Biochemist: This site on a DUF3887 domain-containing protein from Gilvimarinus mixes charged side chains, greasy patches and exposed backbone. How does a binder cover it while compensating polar groups for the water they lose?

The target is: MLRRLTATLLCLLCFHFVQAYEPSPQERQNAQATALQYIEHLNAGEYREAYDMHSELLNQRMDYERFAKSQAAFSDNSGKSLSDTLVGANWQLDPAKAPAEGFYVEYEFACEYQNVTPCEQTLVLYSELGERFSVMRHSRSYVNTQTGKRTGRFIAKPGNFSRL

The starting minibinder, 87 residues long, is: MTYDELMDLFDKLMDEYPAGIMFLPAPIKEGTFDVEVIFMDDDGSQITVEVKASMTKDQVRAFKKEVKRRAEAKGIDFDDSAMPILN

Predicted structure:
């Protein structure tokens, strides 16, 4: 009994140190509307409109020409969008390792295209005040069924980087 | 993963995704950075490696120089135009 209670308490303490945030209904609606609109623009080939939904920080790293070329190449190879299904949202307020204070939400979508299935899309949205959200990051994970080539994102945590 | 293992991974990704590389530093705290390295192919496929190593400016410059050297040796376009103050 004591060991089970101790393990349960440790799990609860871990949750207390994770900055999970419960958004207001309006914050949730504002962010979700932005995420869906962004995906709709991409699916419709409206790349200027999608680019204009990016945060300034994202657009300083990725100019329009490169963004549009990359999205058009994906569209040409993946074919018609068949579905986008929201499967998860993770909210944070003022996360410790974020570029700015404010509201962050990471959305996960299951996606399907004529030549790409299964597919996952991740969107990270940011808002200073929870009213107007911008896209801070967008990525897809899939295997191209025609080429066998993978698209994805993963994390590398090198343990001894100081020896560069 | 070690630095040498990361470089082995990057060499493999360069062989598989030879159309270009984007090197994208991301500030995380005063004077420290993580780096995204994007390996691209002509069919729109791409692999993003998020290198979470909390690097100083000098470490980012050294890391970029080595990735650029490897990419150029393979004839791969290397884009380091993001954050030119780190060049």

Structural biologist: We can take that one candidate at a time, comparing each with the parent sequence, meaning the best design so far. All structures and outcomes here are a model's predictions, plausible but unverified by measurement.

Biochemist: What do arginine in place of the binder's Glu36 and leucine in place of its Ile47 do to affinity for the target?

Structural biologist: They lower predicted affinity. Glu36 forms salt bridges with target Arg61 and Arg153, whereas arginine finds no lasting partner. Leu47 touches target Arg153 but gives up Phe154. Either loss could matter.

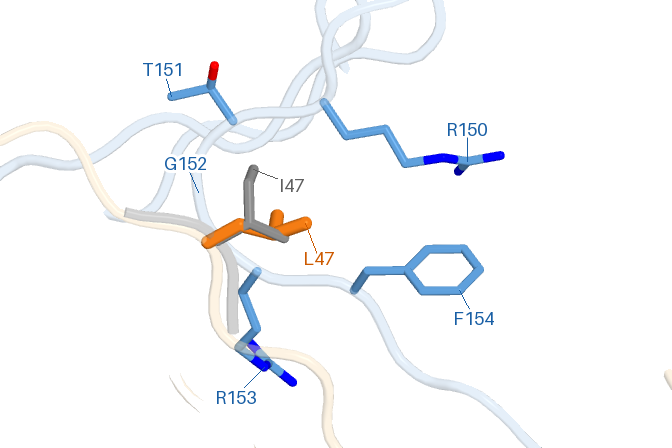
Leucine in place of Ile47 near target Arg150 through Phe154, with the old binder overlaid on the new pose; the old side chain is gray, the new orange and the target's residues blue. Only one of the repeated predictions is pictured each time, with dashes for its possible hydrogen bonds; the text follows the consensus of the predictions, so the two can differ.

Biochemist: Would glycine in place of Lys29, with alanine in place of Asp41, tighten or loosen the grip?

Structural biologist: Neither, the model suggests. Lys29 only grazes target Ala96, so glycine forfeits little. Ala41 rests against target Lys149 instead of forming a salt bridge, and a new hydrogen bond from binder Asp43 to target Asn144 may compensate.

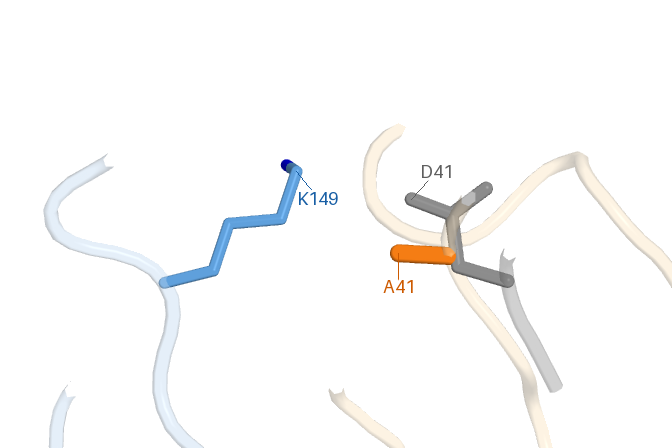
Alanine in place of Asp41, beside target Lys149.

Biochemist: What are alanine in place of Pro25 and arginine in place of Glu36 likely to do to binding?

Structural biologist: They are predicted to diminish it greatly. Pro25 merely brushes target Arg61, while Glu36 holds two salt bridges. No reliable bound arrangement emerges, so repulsion of the new arginine is only an inference.

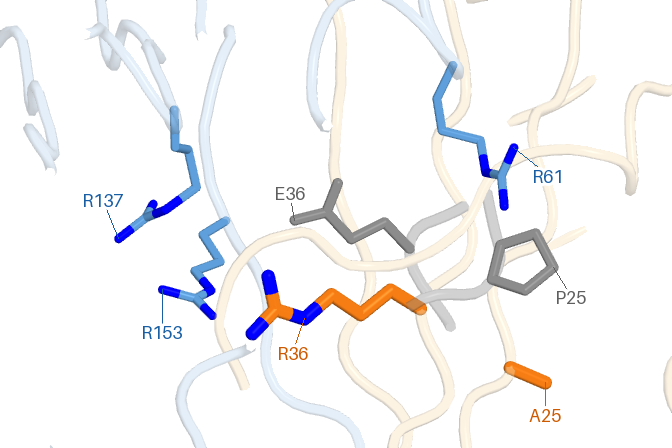
Arginine in place of Glu36 and alanine in place of Pro25, with target Arg61, Arg137 and Arg153.

Biochemist: What does lysine in place of Glu50 do to affinity?

Structural biologist: It sharply lowers predicted affinity. Glu50 pairs its backbone with target Phe154 and Ala156, and its charge with Arg153. With lysine the model cannot place the binder confidently, plausibly because attraction becomes repulsion.

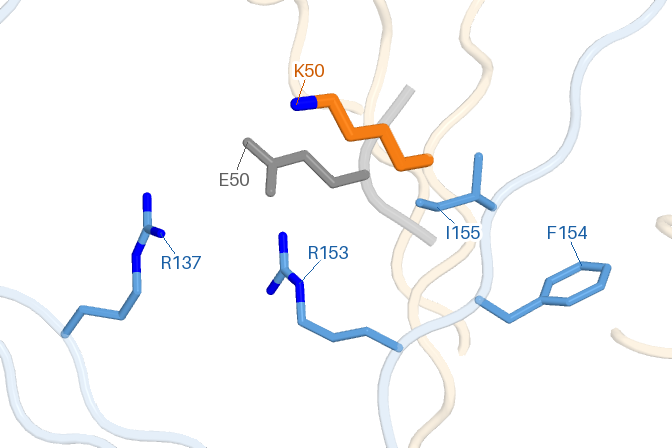
Lysine in place of Glu50, with target Arg137, Arg153, Phe154 and Ile155.

Biochemist: Would phenylalanine in place of Tyr3 tighten or loosen the grip?

Structural biologist: Neither is expected. Both rings, on the binder's first helix, lie against target Phe161 and Leu164, so the hydroxyl seems dispensable.

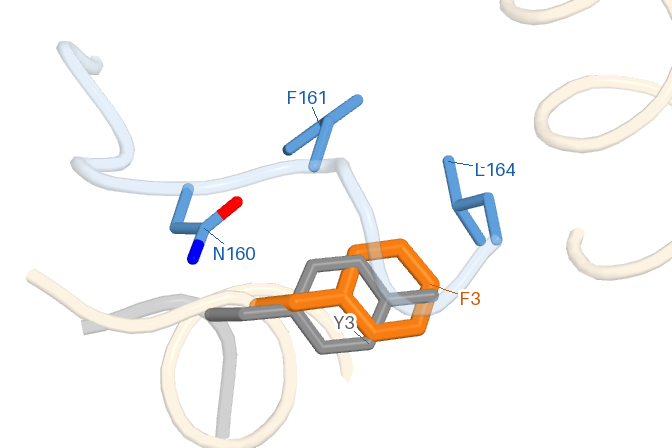
Phenylalanine in place of Tyr3, with target Asn160, Phe161 and Leu164.

Biochemist: What are valine in place of Ile47 and lysine in place of Thr48 likely to do to binding?

Structural biologist: Diminish it greatly, by prediction. Valine keeps target Phe154 but loses Arg150 through Gly152. Lys48 retains the backbone pairing but leaves target Arg153 for His138 and Ser139, and binder Glu36 loses its bridge to Arg153. New salt bridges elsewhere apparently fail to compensate.

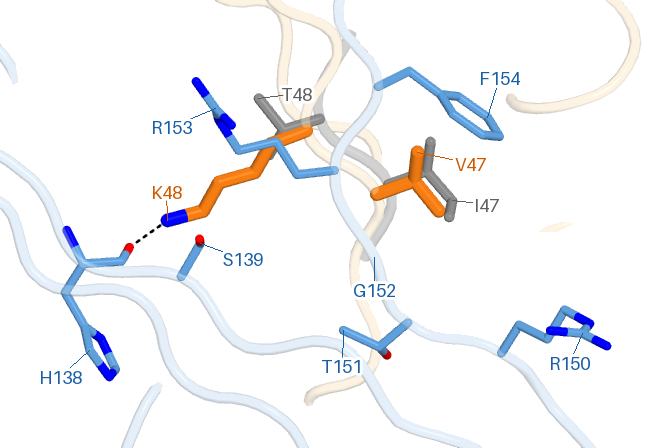
Lysine in place of Thr48 and valine in place of Ile47, with target His138, Ser139 and Arg150 through Phe154.

Biochemist: What do glutamine in place of Glu36 and arginine in place of Ser45 do to affinity?

Structural biologist: Computed affinity falls steeply. Glutamine cannot form Glu36's salt bridges, and arginine adds bulk and positive charge where serine meets target Lys149. Without a trustworthy complex, both remain suspects.

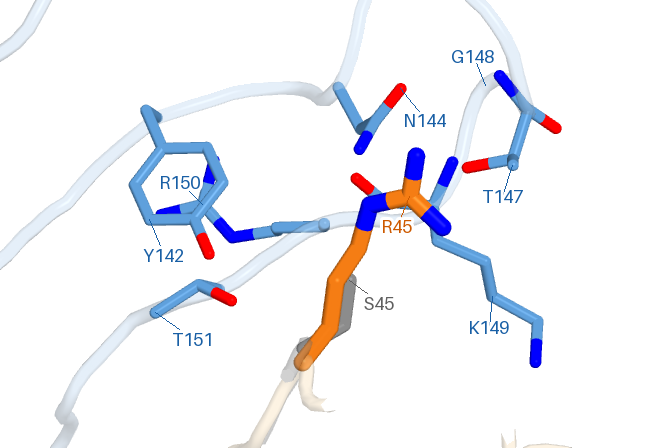
Arginine in place of Ser45, overlaid on the parent's pose, near target Tyr142, Asn144 and Thr147 through Thr151.

Biochemist: Would tryptophan in place of Leu6, with lysine in place of Glu50, tighten or loosen the grip?

Structural biologist: Loosen it greatly, in the model, leaving the binder's placement uncertain. Tryptophan might crowd target Pro158 and Phe161, which Leu6 touches, but Lys50 alone already produces a large predicted loss.

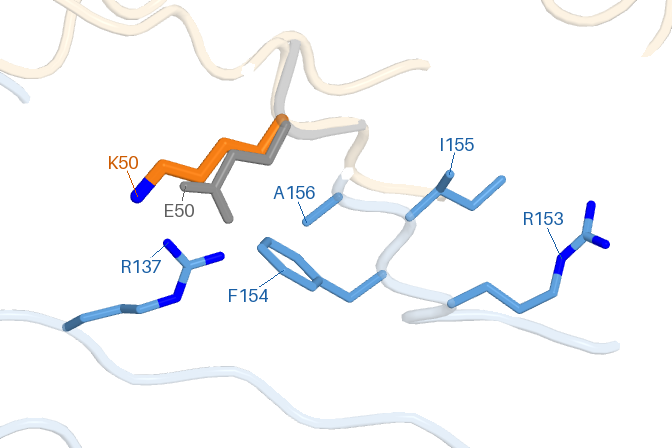
Lysine in place of Glu50, with target Arg137 and Arg153 through Ala156.

Biochemist: What's leucine in place of Gln46 likely to do to binding?

Structural biologist: Likely nothing, according to the prediction. This strand position bonds to target Thr151 and Gly152 through its backbone, which leucine preserves. Extra packing against Thr151 brings no evident benefit, and the starting design remains the parent sequence.

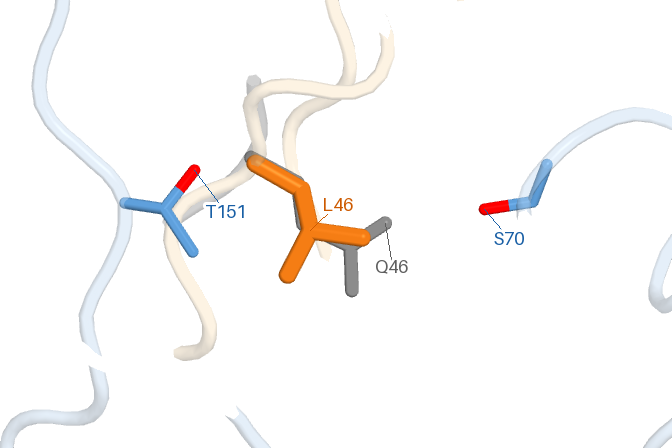
Leucine in place of Gln46, with target Ser70 and Thr151.

Biochemist: What do arginine in place of Glu36 and threonine in place of Val49 do to affinity?

Structural biologist: They lower modelled affinity substantially. Position 36 again loses both salt bridges. Threonine keeps valine's contact with target Phe154, although a hydroxyl may suit that ring less well. Their contributions cannot be separated.

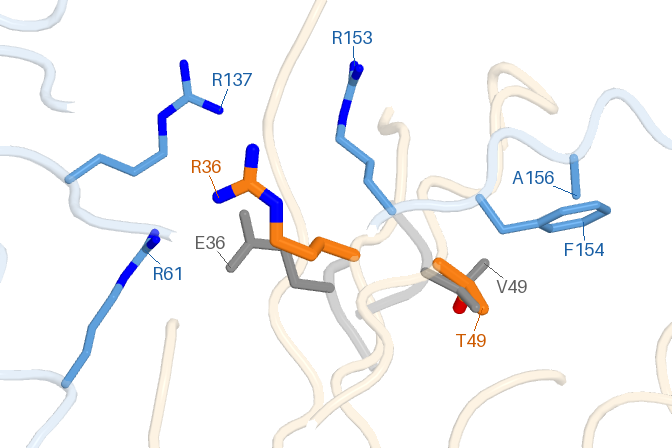
Arginine in place of Glu36 and threonine in place of Val49, with target Arg61, Arg137, Arg153 and Phe154.

Biochemist: Would alanine in place of Asp41, with glutamate in place of Lys52, tighten or loosen the grip?

Structural biologist: Tighten it, the model predicts, and both mutations enter the parent sequence. Ala41 again trades its bridge with target Lys149 for packing, while binder Asp43 gains contacts nearby. Glu52 keeps lysine's contacts with target Ile155, Ala156 and Lys157. Since the earlier candidate with Ala41 is neutral, relieving repulsion from Lys157 is a reasonable guess, but no salt bridge appears there and Glu52 is not tested alone.

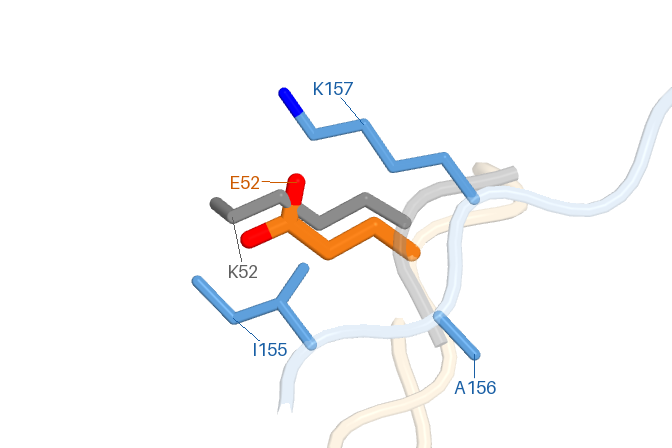
Glutamate in place of Lys52, with target Ile155, Ala156 and Lys157.

Biochemist: What are methionine in place of Glu36 and leucine in place of Glu50 likely to do to binding?

Structural biologist: They are expected to diminish it severely. Leu50 preserves the backbone pairing, but the salt bridges to target Arg61 and Arg153 vanish, as does packing against Ile155. Hydrophobic side chains seem poor substitutes for this pair of acids.

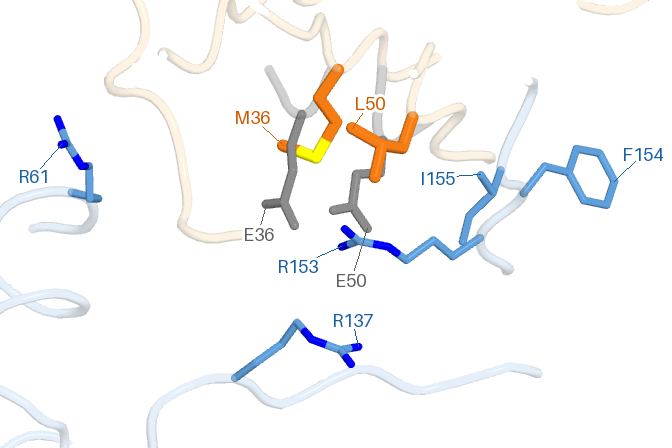
Leucine in place of Glu50 and methionine in place of Glu36, with target Arg61, Arg137, Arg153 and Ile155.

Biochemist: What does arginine in place of Ser45 do to affinity by itself?

Structural biologist: It lowers predicted affinity drastically, and no convincing complex forms. Serine sits against target Lys149, where a long, positive side chain probably meets crowding, repulsion or both.

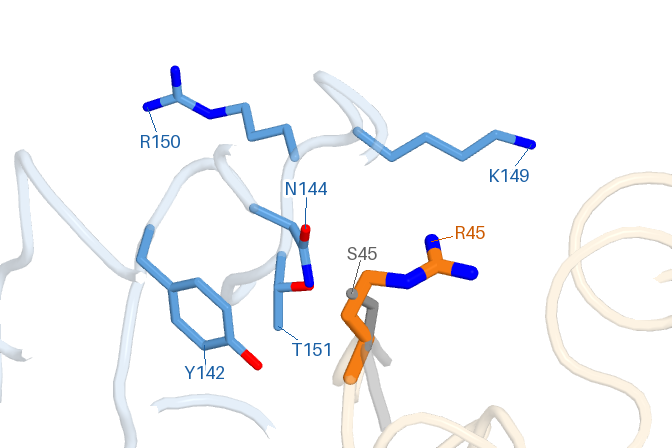
Arginine in place of Ser45, with target Tyr142, Asn144 and Lys149 through Thr151.

Biochemist: Would methionine in place of Ala26 tighten or loosen the grip?

Structural biologist: Tighten it, by prediction, so Met26 joins the parent sequence. Alanine scarcely reaches target Arg61, whereas methionine lies against it, and binder Ile85 gains contact with target Leu57. Arginine has a hydrocarbon stem, which a flexible nonpolar neighbour may usefully cover.

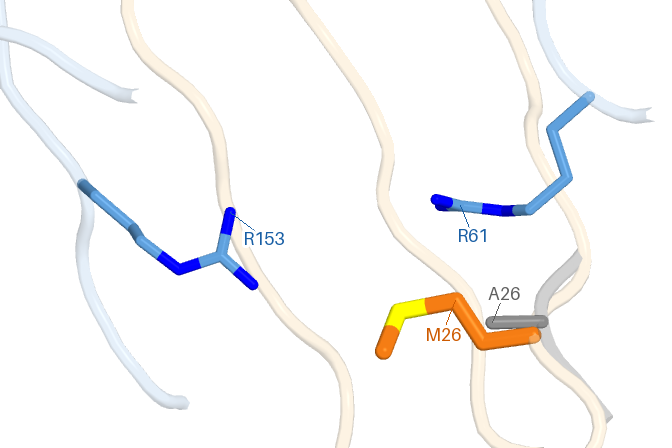
Methionine in place of Ala26, with target Arg61 and Arg153.

Biochemist: What's aspartate in place of Glu36 likely to do to binding?

Structural biologist: Likely enhance it, the model says, and this mutation is carried forward. The shorter acid keeps target Arg61 and switches from Arg153 to Arg137, while binder Glu50 now bridges both Arg137 and Arg153. Better shared charge pairing may outweigh the losses, which include binder Ile47's contact with target Phe154.

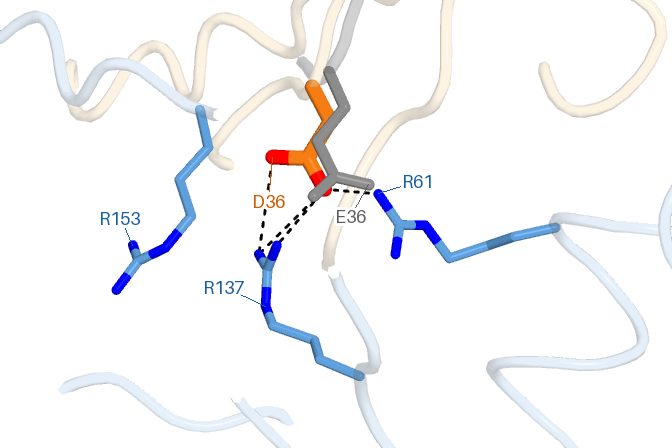
Aspartate in place of Glu36, with target Arg61, Arg137 and Arg153.

Biochemist: What does arginine in place of Met22 do to affinity?

Structural biologist: It greatly lowers computed affinity. Methionine nestles against target Met62 and Arg66. Arginine bonds to the backbone of target Arg61, but loses Met62 and brings like charge close to Arg66, probably at a cost. Binder Asp36 also loses its bridge to Arg61.

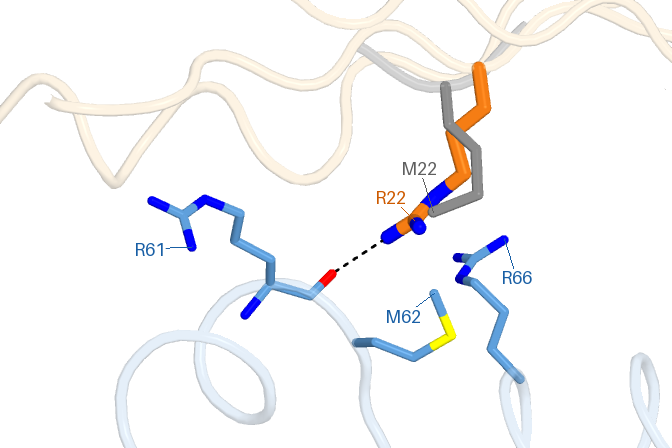
Arginine in place of Met22, with target Arg61, Met62 and Arg66.

Biochemist: Which design comes out best overall?

Structural biologist: The one carrying Met26, Asp36, Ala41 and Glu52, which is predicted to bind far better than the start: MTYDELMDLFDKLMDEYPAGIMFLPMPIKEGTFDVDVIFMADDGSQITVEVEASMTKDQVRAFKKEVKRRAEAKGIDFDDSAMPILN

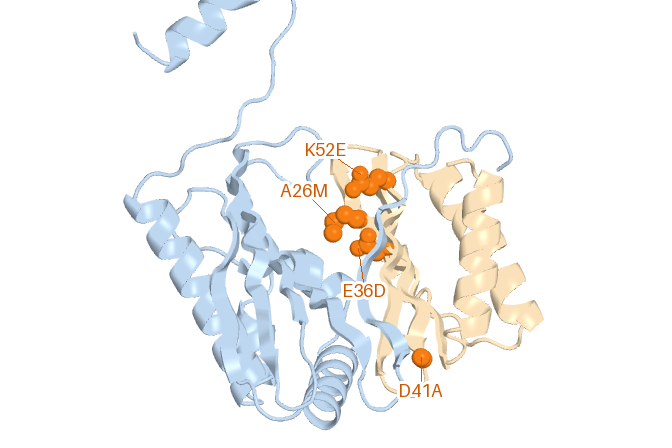
The whole final complex, with the target pale blue, the binder pale orange and side chains that differ from the start as orange spheres.

Biochemist: So what does this target want from a binder?

Structural biologist: The predictions favor a binder strand whose positions 46, 48, 50 and 52 pair with the target backbone from Gly152 to Ala156, supported by acids facing target Arg61, Arg137 and Arg153. On the binder, that means aspartate at 36 and glutamate at 50, with glutamate possibly useful at 52.

They also favor nonpolar cover: binder Met22 against target Met62 and Arg66, binder Met26 against target Leu57 and Arg61, and an aromatic ring at binder position 3 against target Phe161 and Leu164. Binder position 41 accepts alanine and 46 accepts leucine, while 45 appears best left small.

They disfavor positive charge at binder positions 22, 45 and 50. Removing the acid at 36 or altering Ile47, Thr48 or Val49 also looks risky, though that evidence comes only from paired mutations.